Engineer: Which surface of the target does this antibody Fv cover?

Analyst: The target is an anti-sigma-factor antagonist (STAS) domain protein from Sphingobacteriaceae. The Fv covers one face of an acidic helix, the loop after it, and the edge of a neighboring strand. Every structure and binding effect here is a computed prediction, not a measurement.

Engineer: The target sequence is: MIEITTHQNYYIAKIKFAEANMEQSDLFKQEIINELDSGHTHILISFENVNYIDSSFLGALVTSLKHAMAMGGDIAVYGLNENISQLFELIRMNKVFKVFKDLPGSYQAGWIA

The starting design is: VH: QVQLQESGPGLVKPSETLSLTCTVSGFPVGYRHNHWVRQAPGKGLEWLGVIKIFGQIIYNTPFTSRLTISVDTSKNQFSLKLSSVTAADTAVYYCARYGSGAGLHWGQGTLVTVSS VL: EIVLTQSPDFQSVTPKEKVTITCRASQSVGNVLHWYQQKPDQSPKLLIKHVSQSLSGIPSRFSGSGSGTDFTLTINSLEAEDAATYYCQQNNNGTMTFGQGTKLEIK

A model of the two together, with the target as the first chain:
């Protein structure tokens, strides 16, 4: 389940399932693409509930980012646990996505249109 | 090509339940968020609610007690039920979804008249 | 709830004149503000997306501007076919709202 909320002008997609795997990856991608296509060019994704991620879900996340960038937007992530954060660094995913430790407390210049 | 088509009774009696179905062709209904919008004769557009692909439903606040939106993936349809209708619920009802590029795709609309 | 208030509600205009329609939001909507045209017995048609972005197939006389809470749709040289009702629409907070509409008629 993906929960959509807003906080301080951030449009936030909260992942509510603990395992971000192949079973979840297609519907997650479609959810994010639906939000982008509705006009939300900048989406912040919460991984706070996520304990595990596999390559299928990482691929869905990257495809979602490409869709956002094609419309002049971006996708950022926050709330990675230690294991997922180390995985992101190992495979250079932190060079692909903006990664925040926690929900940003203030507006990032140019990130919200 | 993606198409949205509203169907249901054109006349509903006061106090009864208005029931409409949107049939989707060209893509799976469960892969898009599905919206209902209505327009009373001579009036503006009024958003009723959305059912999202993970099943989150958001109703416009005035309708939370009377409105039910649902999806049937086996028939590629989503539906609206509005209970306890009055003449104020007479309107053209549209189903809608966003396409690529942030624009709404609309059905052609169906007029529902609430009258004895 | 975000309320969109359009002005004017109605305007009778002469062809070739410039028309300005405003939309004020009760809270900031960022850039998630769109303009639709609706002619009688038709579904609404997207004119301008994300405040000011033009669309293929829409005449260049339509333009949009604004930011935050105050937005404007401009028709720079009105044509007879532009007689319609115009709506602003927002989706910034995960819900959708429309302005009450602005009806344009040709003198």
């Amino acid at each position: 389940m993906i929960e959509i909320t807003t906080h301080q002008n951030y449009y936030i997609a909260k992942i509510k399932f603990a395992e971000a795997n192949m079973e979840q990856s297609d519907l997650f991608k479609q959810e994010i693409i639906n939000e982008l296509d509705s006009g939300h060019t900048h989406i912040l994704i919460s991984f706070e509930n996520v304990n595990y991620i596999d390559s299928s879900f990482l691929g869905a996340l990257v495809t979602s980012l490409k869709h956002a960038m094609a419309m002049g937007g971006d996708i950022a992530v926050y709330g990675l646990n230690e294991n997922i954060s180390q995985l992101f660094e190992l495979i250079r995913m932190n060079k692909v996505f903006k990664v925040f430790k926690d929900l940003p407390g203030s507006y990032q210049a140019g990130w919200i249109a | 090509q993606v198409q949205l088509q509203e169907s249901g009774p054109g006349l509903v009696k006061p106090s009864e339940t208005l029931s409409l179905t949107c049939t989707v062709s060209g893509f799976p209904v469960g892969y898009r968020h599905n919206h209902w919008v209505r327009q009373a004769p001579g009036k503006g557009l009024e958003w009723l609610g959305v059912i999202k692909i993970f099943g989150q439903i958001i109703y416009n606040t005035p309708f939370t007690s009377r409105l039910t939106i649902s999806v049937d993936t086996s028939k590629n349809q989503f539906s609206l039920k509005l209970s306890s209708v009055t003449a104020a619920d007479t309107a053209v009802y549209y189903c809608a979804r966003y396409g690529s590029g942030a624009g709404l795709h609309w059905g052609q609309g169906t007029l529902v008249t609430v009258s004895s | 709830e975000i309320v969109l208030t359009q002005s004017p509600d109605f305007q009778s205009v002469t062809p070739k004149e410039k028309v300005t329609i405003t939309c004020r939001a009760s809270q900031s909507v960022g850039n998630v503000l769109h303009w639709y045209q609706q002619k009688p017995d038709q579904s609404p048609k997207l004119l301008i997306k994300h405040v000011s972005q033009s669309l293929s197939g829409i005449p260049s006389r339509f333009s949009g501007s604004g930011s935050g809470t105050d937005f404007t749709l401009t028709i720079n040289s009105l044509e007879a076919e532009d007689a319609a009702t115009y709506y602003c629409q927002q989706n910034n907070n995960g819900t959708m709202t429309f302005g009450q509409g602005t009806k344009l008629e040709i003198k």

Analyst: Numbering is sequential along each chain. Binder residues carry VH or VL, and all others belong to the target.

Engineer: With VH Ala102 to Gln and VL Gly30 to Tyr, does the binder become less sticky toward the target?

Analyst: Yes, it is predicted to be less sticky. VH Ala102 makes a backbone-to-backbone hydrogen bond with Asp37, and VL Gly30 grazes Ala113. The variant has no reliable pose. Either larger side chain might crowd the interface, but their effects cannot be separated.

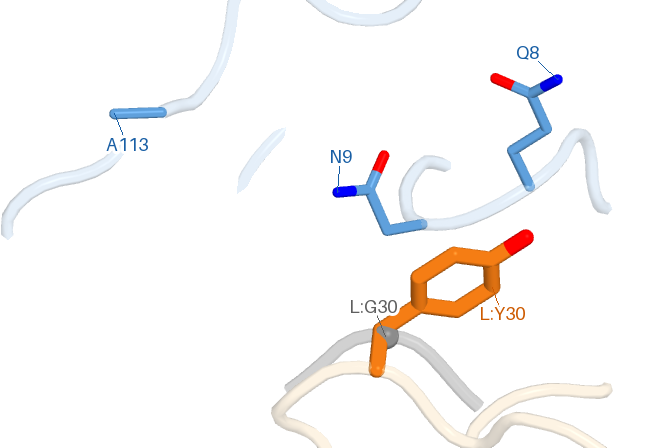
VL Gly30 to Tyr near target Gln8, Asn9 and Ala113, with the old side chain gray, the new one orange and target residues blue. Throughout, dashed lines are the polar contacts of just the one model drawn; a bond that most other predictions lack is treated as absent in the text.

Engineer: Where does VH Arg32 to Asn land relative to the running best, still the starting design?

Analyst: Below it, in the predictions. In CDR-H1, VH Arg32 rests against Asp37 and forms a salt bridge with it. A short, neutral amide cannot keep that charge pairing, but the variant's placement is too uncertain to show whether this is the cause.

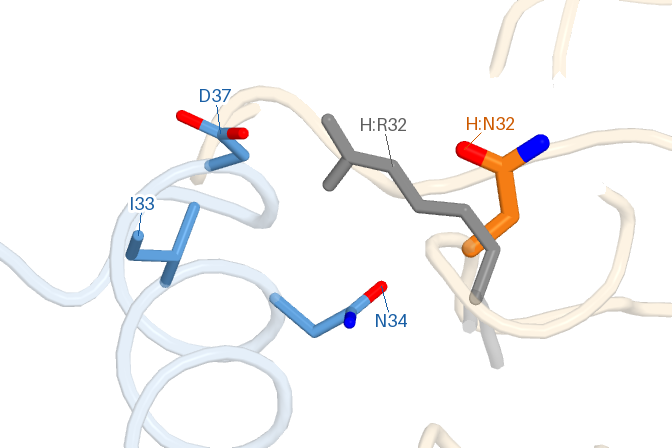
VH Arg32 to Asn, overlaid on the earlier pose, near target Ile33, Asn34 and Asp37.

Engineer: Do VH Ala102 to Lys and VL Asn91 to Thr make this a weaker binder?

Analyst: Yes, weaker as modeled, with no dependable pose. VL Asn91 hydrogen-bonds to Ser38 and, through its backbone, to His40. Threonine may not reach Ser38, or lysine may disturb the CDR-H3 backbone bond to Asp37.

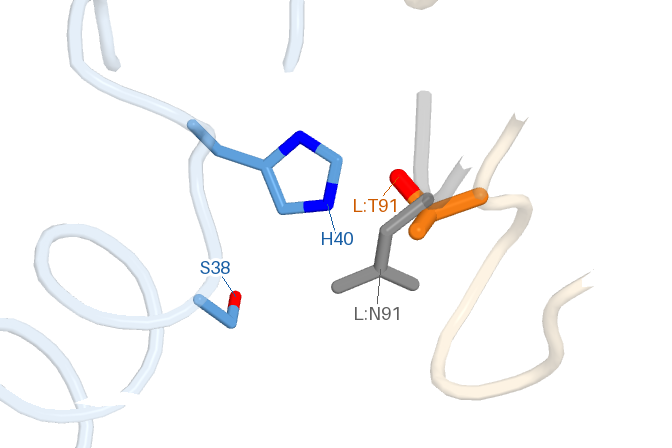
VL Asn91 to Thr near target Ser38 and His40.

Engineer: Does VH His33 to Trp reduce affinity?

Analyst: No, it raises predicted affinity and becomes the running best. The CDR-H1 histidine hydrogen-bonds to Glu31 and contacts Asn34. Tryptophan keeps the Glu31 bond and lies across Glu31, Asn34, Glu35 and Ser38, so wider coverage of the helix probably explains the gain. The pose shifts, bringing VH Tyr31 and VH Ile53 onto Leu27 and breaking the VH Arg32 salt bridge.

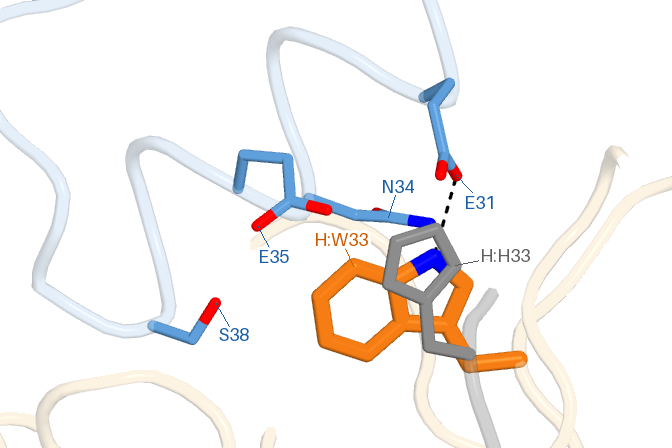
VH His33 to Trp near target Glu31, Asn34, Glu35 and Ser38.

Engineer: Do VH Ile53 to Ala and VL Val32 to Ile impair binding?

Analyst: Yes, predicted binding is severely impaired, and the pose is unresolved. In CDR-H2, VH Ile53 sits against Leu27, Gln30 and Glu31, while VL Val32 meets Ser38. Alanine probably gives up nonpolar packing, though the extra carbon in VL could also contribute.

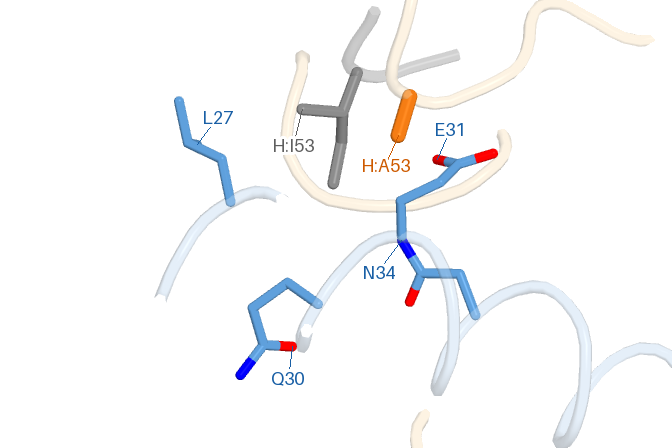
VH Ile53 to Ala near target Leu27, Gln30, Glu31 and Asn34.

Engineer: With VH Lys52 to Asn and VL His50 to Arg, is the binder less sticky?

Analyst: Yes, it is expected to be far less sticky. VH Lys52 forms a salt bridge with Glu35, and VL His50 hydrogen-bonds to the Asp37 backbone. Asparagine lacks lysine's charge and reach, and arginine may be too long for its site. No trustworthy pose distinguishes these possibilities.

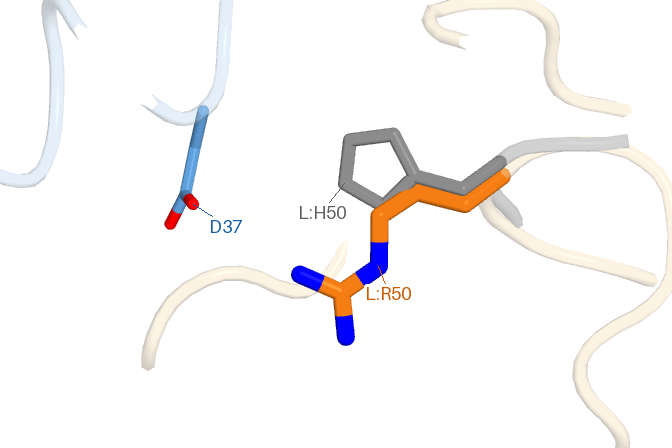
VL His50 to Arg, overlaid on the earlier pose, near target Asp37.

Engineer: Where does VH Gln56 to Leu land?

Analyst: On par with the running best in the predictions, so it is not carried forward. Both side chains only brush Ile4 on the strand, which suggests that polarity matters little at this CDR-H2 position.

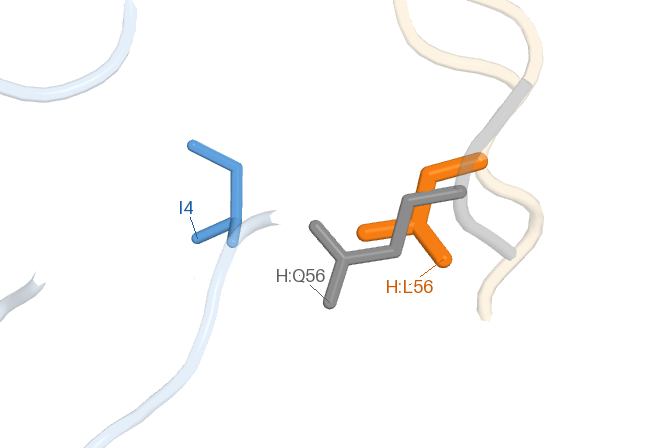
VH Gln56 to Leu near target Ile4.

Engineer: Does VH Lys52 to His, on its own, make a weaker binder?

Analyst: Yes, much weaker by prediction, with no settled pose. Histidine is shorter and mostly uncharged, making it a poor replacement in the salt bridge with Glu35. A long, positive side chain seems to suit this acidic patch.

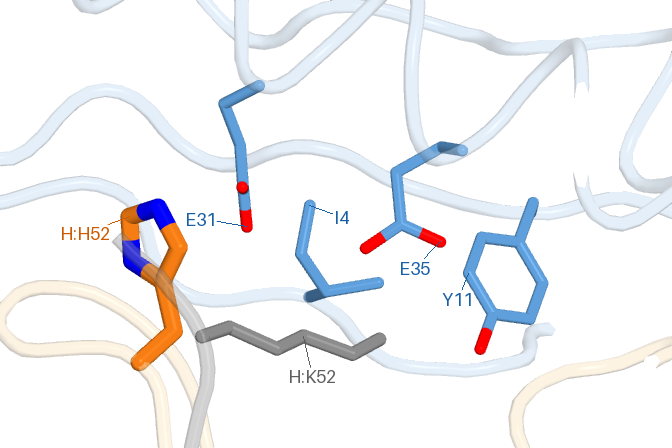
VH Lys52 to His, overlaid on the earlier pose, near target Ile4, Tyr11, Glu31 and Glu35.

Engineer: Does VH Phe54 to Tyr reduce affinity?

Analyst: No, computed affinity rises, and the mutation joins VH Trp33 in the running best. The CDR-H2 phenylalanine nestles among Met1, Ile2, Leu27, Phe28 and Glu31. Tyrosine keeps much of that packing and adds a hydrogen bond to the Phe28 backbone, the likely benefit. As the pose shifts, the VH Arg32 salt bridge returns and that of VH Lys52 disappears, so the lysine's value may go beyond one bond.

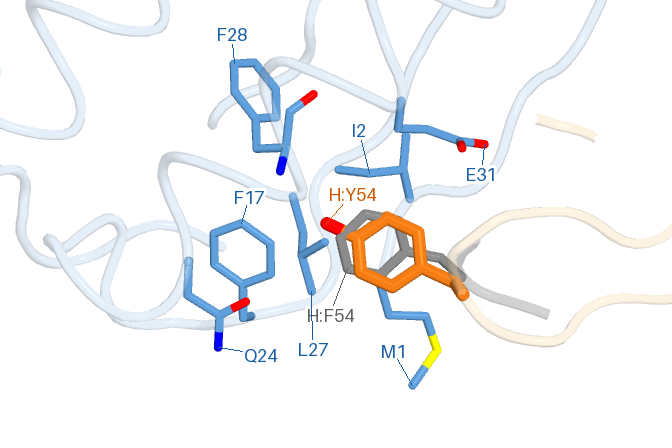
VH Phe54 to Tyr near target Ile2, Leu27, Phe28 and Glu31.

Engineer: Do VH Trp33 to Ser and VH Gly101 to Trp impair binding?

Analyst: Yes, modeled binding falls sharply. Serine cannot cover the helix from Glu31 to Ser38 as tryptophan does. VH Gly101 skims Asp37 and Met71, and a large ring may not fit there. Without a credible pose, neither mutation can be singled out.

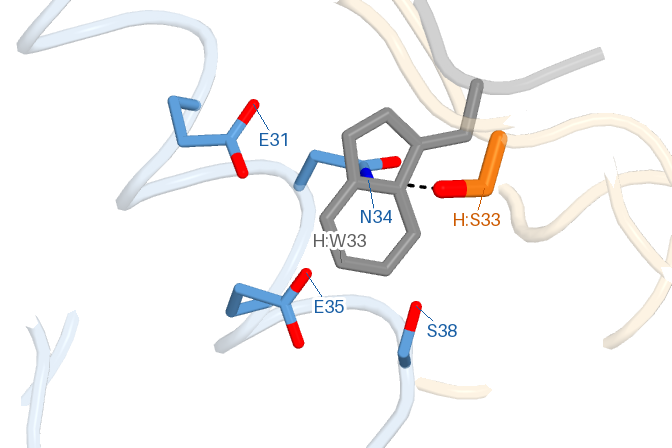
VH Trp33 to Ser near target Glu31, Asn34, Glu35 and Ser38.

Engineer: Where does VH Tyr98 to His land relative to the running best?

Analyst: About level in predicted binding, so tyrosine stays. This CDR-H3 residue leans on Asp37 and Ser38, whereas histidine only grazes Asn34. The binder shifts, losing the VH Arg32 salt bridge but regaining that of VH Lys52 and adding hydrogen bonds to Gln30 and Glu31. These changes may cancel out.

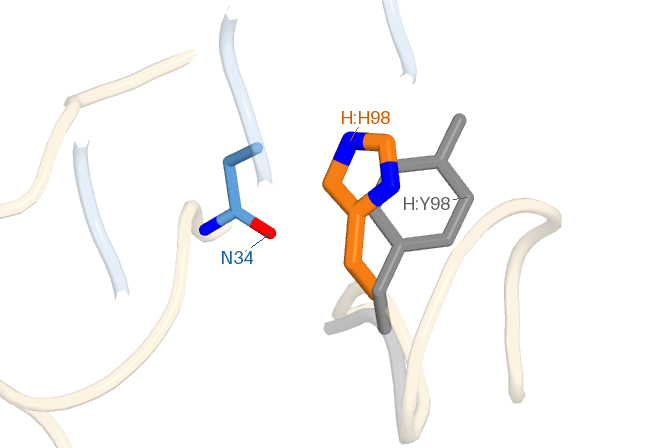
VH Tyr98 to His near target Asn34, with the old binder overlaid on the new pose.

Engineer: Does VH Trp33 to Lys make a weaker binder?

Analyst: Yes, a far weaker one in the predictions, with no clear placement. Lysine might seem a natural partner for Glu31 and Glu35, but charge apparently cannot replace a broad, rigid ring lying against the helix.

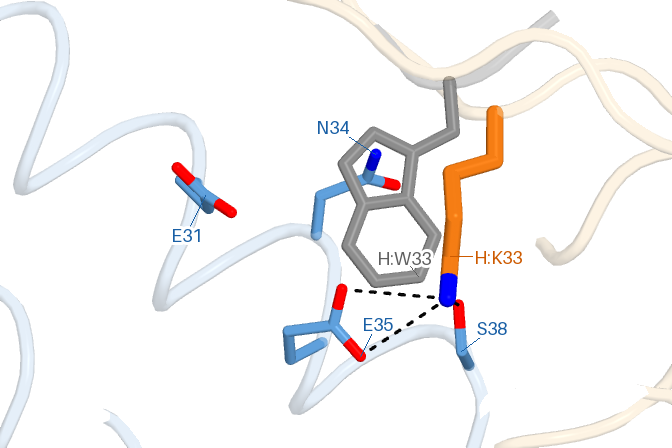
VH Trp33 to Lys near target Glu31, Asn34, Glu35 and Ser38.

Engineer: Does VH Trp33 to His, restoring the starting residue, reduce affinity?

Analyst: Yes, it greatly reduces predicted affinity, and the pose becomes uncertain. Histidine can hydrogen-bond to Glu31, as it does in the starting design, so tryptophan's advantage probably lies in its larger surface.

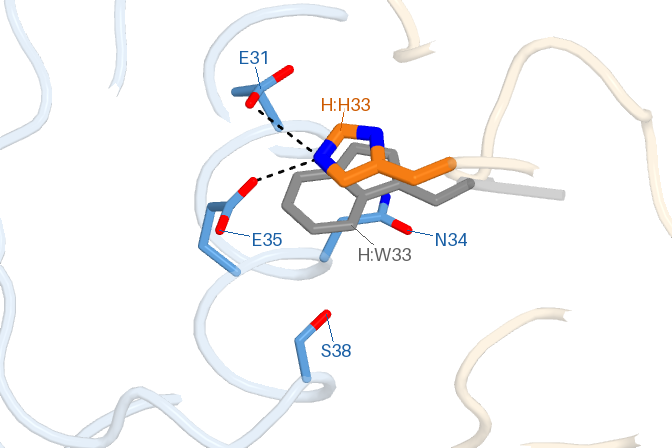
VH Trp33 to His near target Glu31, Asn34, Glu35 and Ser38.

Engineer: Does VH Ala102 to Gly impair binding?

Analyst: Yes, computed binding is impaired. The backbone hydrogen bond with Asp37 fades to a glancing contact, perhaps because glycine loosens CDR-H3. VH Tyr31 and VH Arg32 also lose contacts, and new bonds from VH Lys52, VH Ile53 and VH Tyr98 apparently do not compensate.

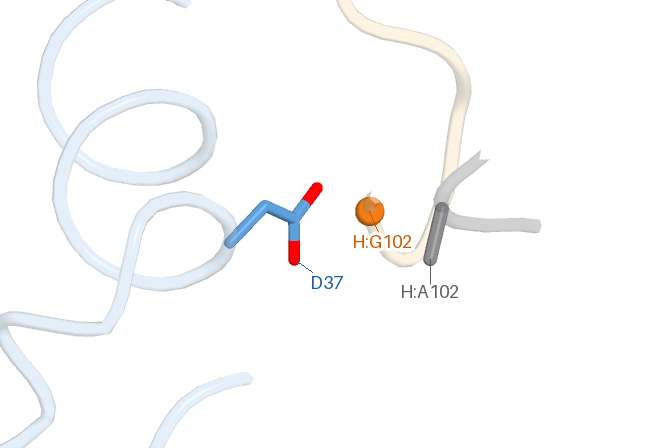
VH Ala102 to Gly near target Asp37, with the old binder overlaid on the new pose.

Engineer: With VH Tyr31 to Thr and VH Arg32 to Leu, does the binder become less sticky?

Analyst: No, it is predicted to be stickier, and both mutations enter the running best. The tyrosine contacts Asp26, Gln30 and Asn34, and the arginine bonds to Asn34 and Asp37. In their place, threonine rests on Leu27 and leucine makes no lasting contact. The gain may come from the shifted pose, in which VH Lys52 pairs with Glu35, the VH Ile53 backbone bonds to Glu31, and VH Tyr54 bonds to Gln24. Neither mutation can take sole credit.

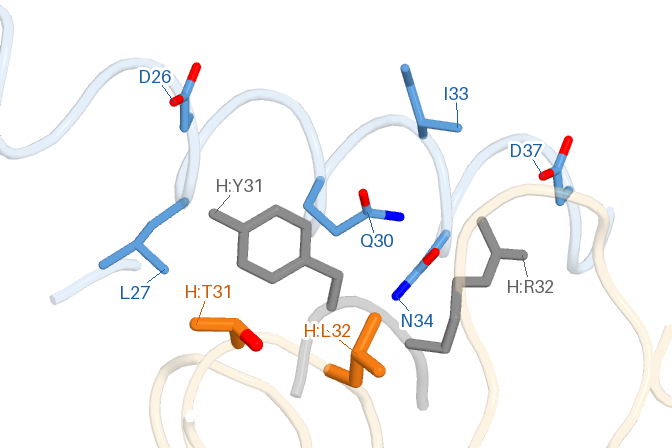
VH Tyr31 to Thr and VH Arg32 to Leu near target Asp26, Leu27, Gln30, Asn34 and Asp37.

Engineer: Where does the variant with VH Thr31 to Arg and VH Gln56 to Gly land?

Analyst: Below the running best, as modeled. Arginine still meets Leu27, and glycine loses only faint contacts with Ile4 and Glu35. Contacts around Asp37 and Ser38 are both gained and lost, leaving the drop without a clear explanation.

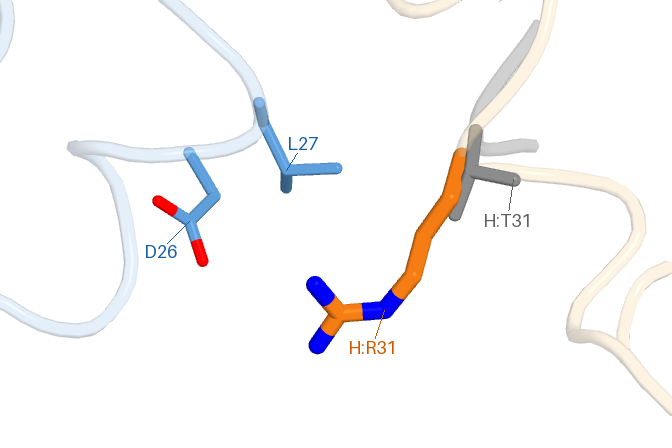
VH Thr31 to Arg near target Asp26 and Leu27.

Engineer: Do VH Tyr98 to Gln and VH Ala102 to Gly make a weaker binder?

Analyst: No, a stronger one by prediction, and both are kept. Glutamine retains tyrosine's hydrogen bond to Ser38 but drops its contacts with Asn34 and Asp37. Glycine only skims Asp37, where alanine presses against it. VL His50 also lets go of Asp37, while the backbones of VH Gly101 and VH Tyr54 gain bonds to Asp37 and Glu31 respectively. A slimmer, more flexible CDR-H3 may settle better. Since the glycine mutation alone hurts an earlier design, its effect seems to depend on context.

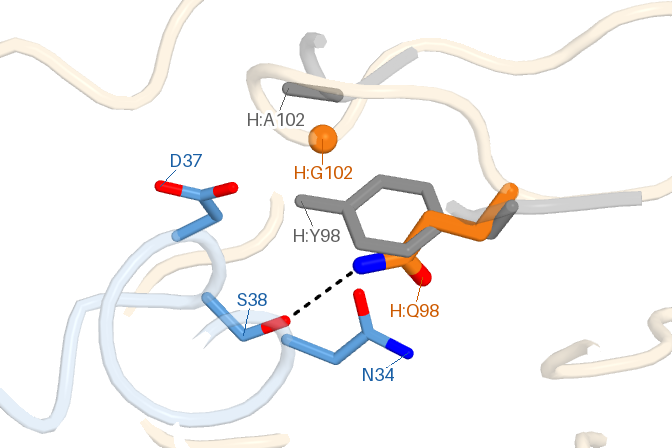
VH Tyr98 to Gln and VH Ala102 to Gly near target Asn34, Asp37 and Ser38.

Engineer: Which design is best overall?

Analyst: That variant, which carries VH Thr31, VH Leu32, VH Trp33, VH Tyr54, VH Gln98 and VH Gly102. It is predicted to bind far better than the start, with a confidently modeled interface.

Its sequence is: VH: QVQLQESGPGLVKPSETLSLTCTVSGFPVGTLWNHWVRQAPGKGLEWLGVIKIYGQIIYNTPFTSRLTISVDTSKNQFSLKLSSVTAADTAVYYCARQGSGGGLHWGQGTLVTVSS VL: EIVLTQSPDFQSVTPKEKVTITCRASQSVGNVLHWYQQKPDQSPKLLIKHVSQSLSGIPSRFSGSGSGTDFTLTINSLEAEDAATYYCQQNNNGTMTFGQGTKLEIK

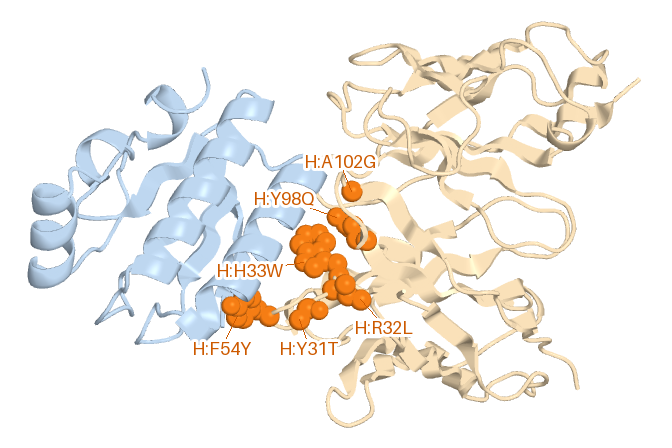
The final complex, with the target pale blue, the binder pale orange and side chains that differ from the start as orange spheres.

Engineer: What does this target want from a binder?

Analyst: The predictions favor broad packing along the helix, secured by hydrogen bonds. At the center, they favor the large ring of VH Trp33 across Glu31, Asn34 and Glu35, and the long, positive VH Lys52 beside Glu35. Nearby, they favor the hydroxyl-bearing ring of VH Tyr54, which fills the nonpolar patch around Ile2 and Leu27 while bonding to Gln24 and the Phe28 backbone. The branched, nonpolar VH Ile53 probably matters too, though no variant isolates it.

At the end of the helix, the favored design offers Ser38 the amides of VH Gln98 and VL Asn91, packing from VL Val32 and the backbone of VL Asn93. It keeps VH positions 101 and 102 small beside Asp37.

The predictions disfavor shrinking VH Trp33, trading its ring for a charge, or replacing VH Lys52 with a shorter, neutral residue. Bulk at VH positions 101 and 102 also looks best avoided, although that evidence comes only from paired mutations.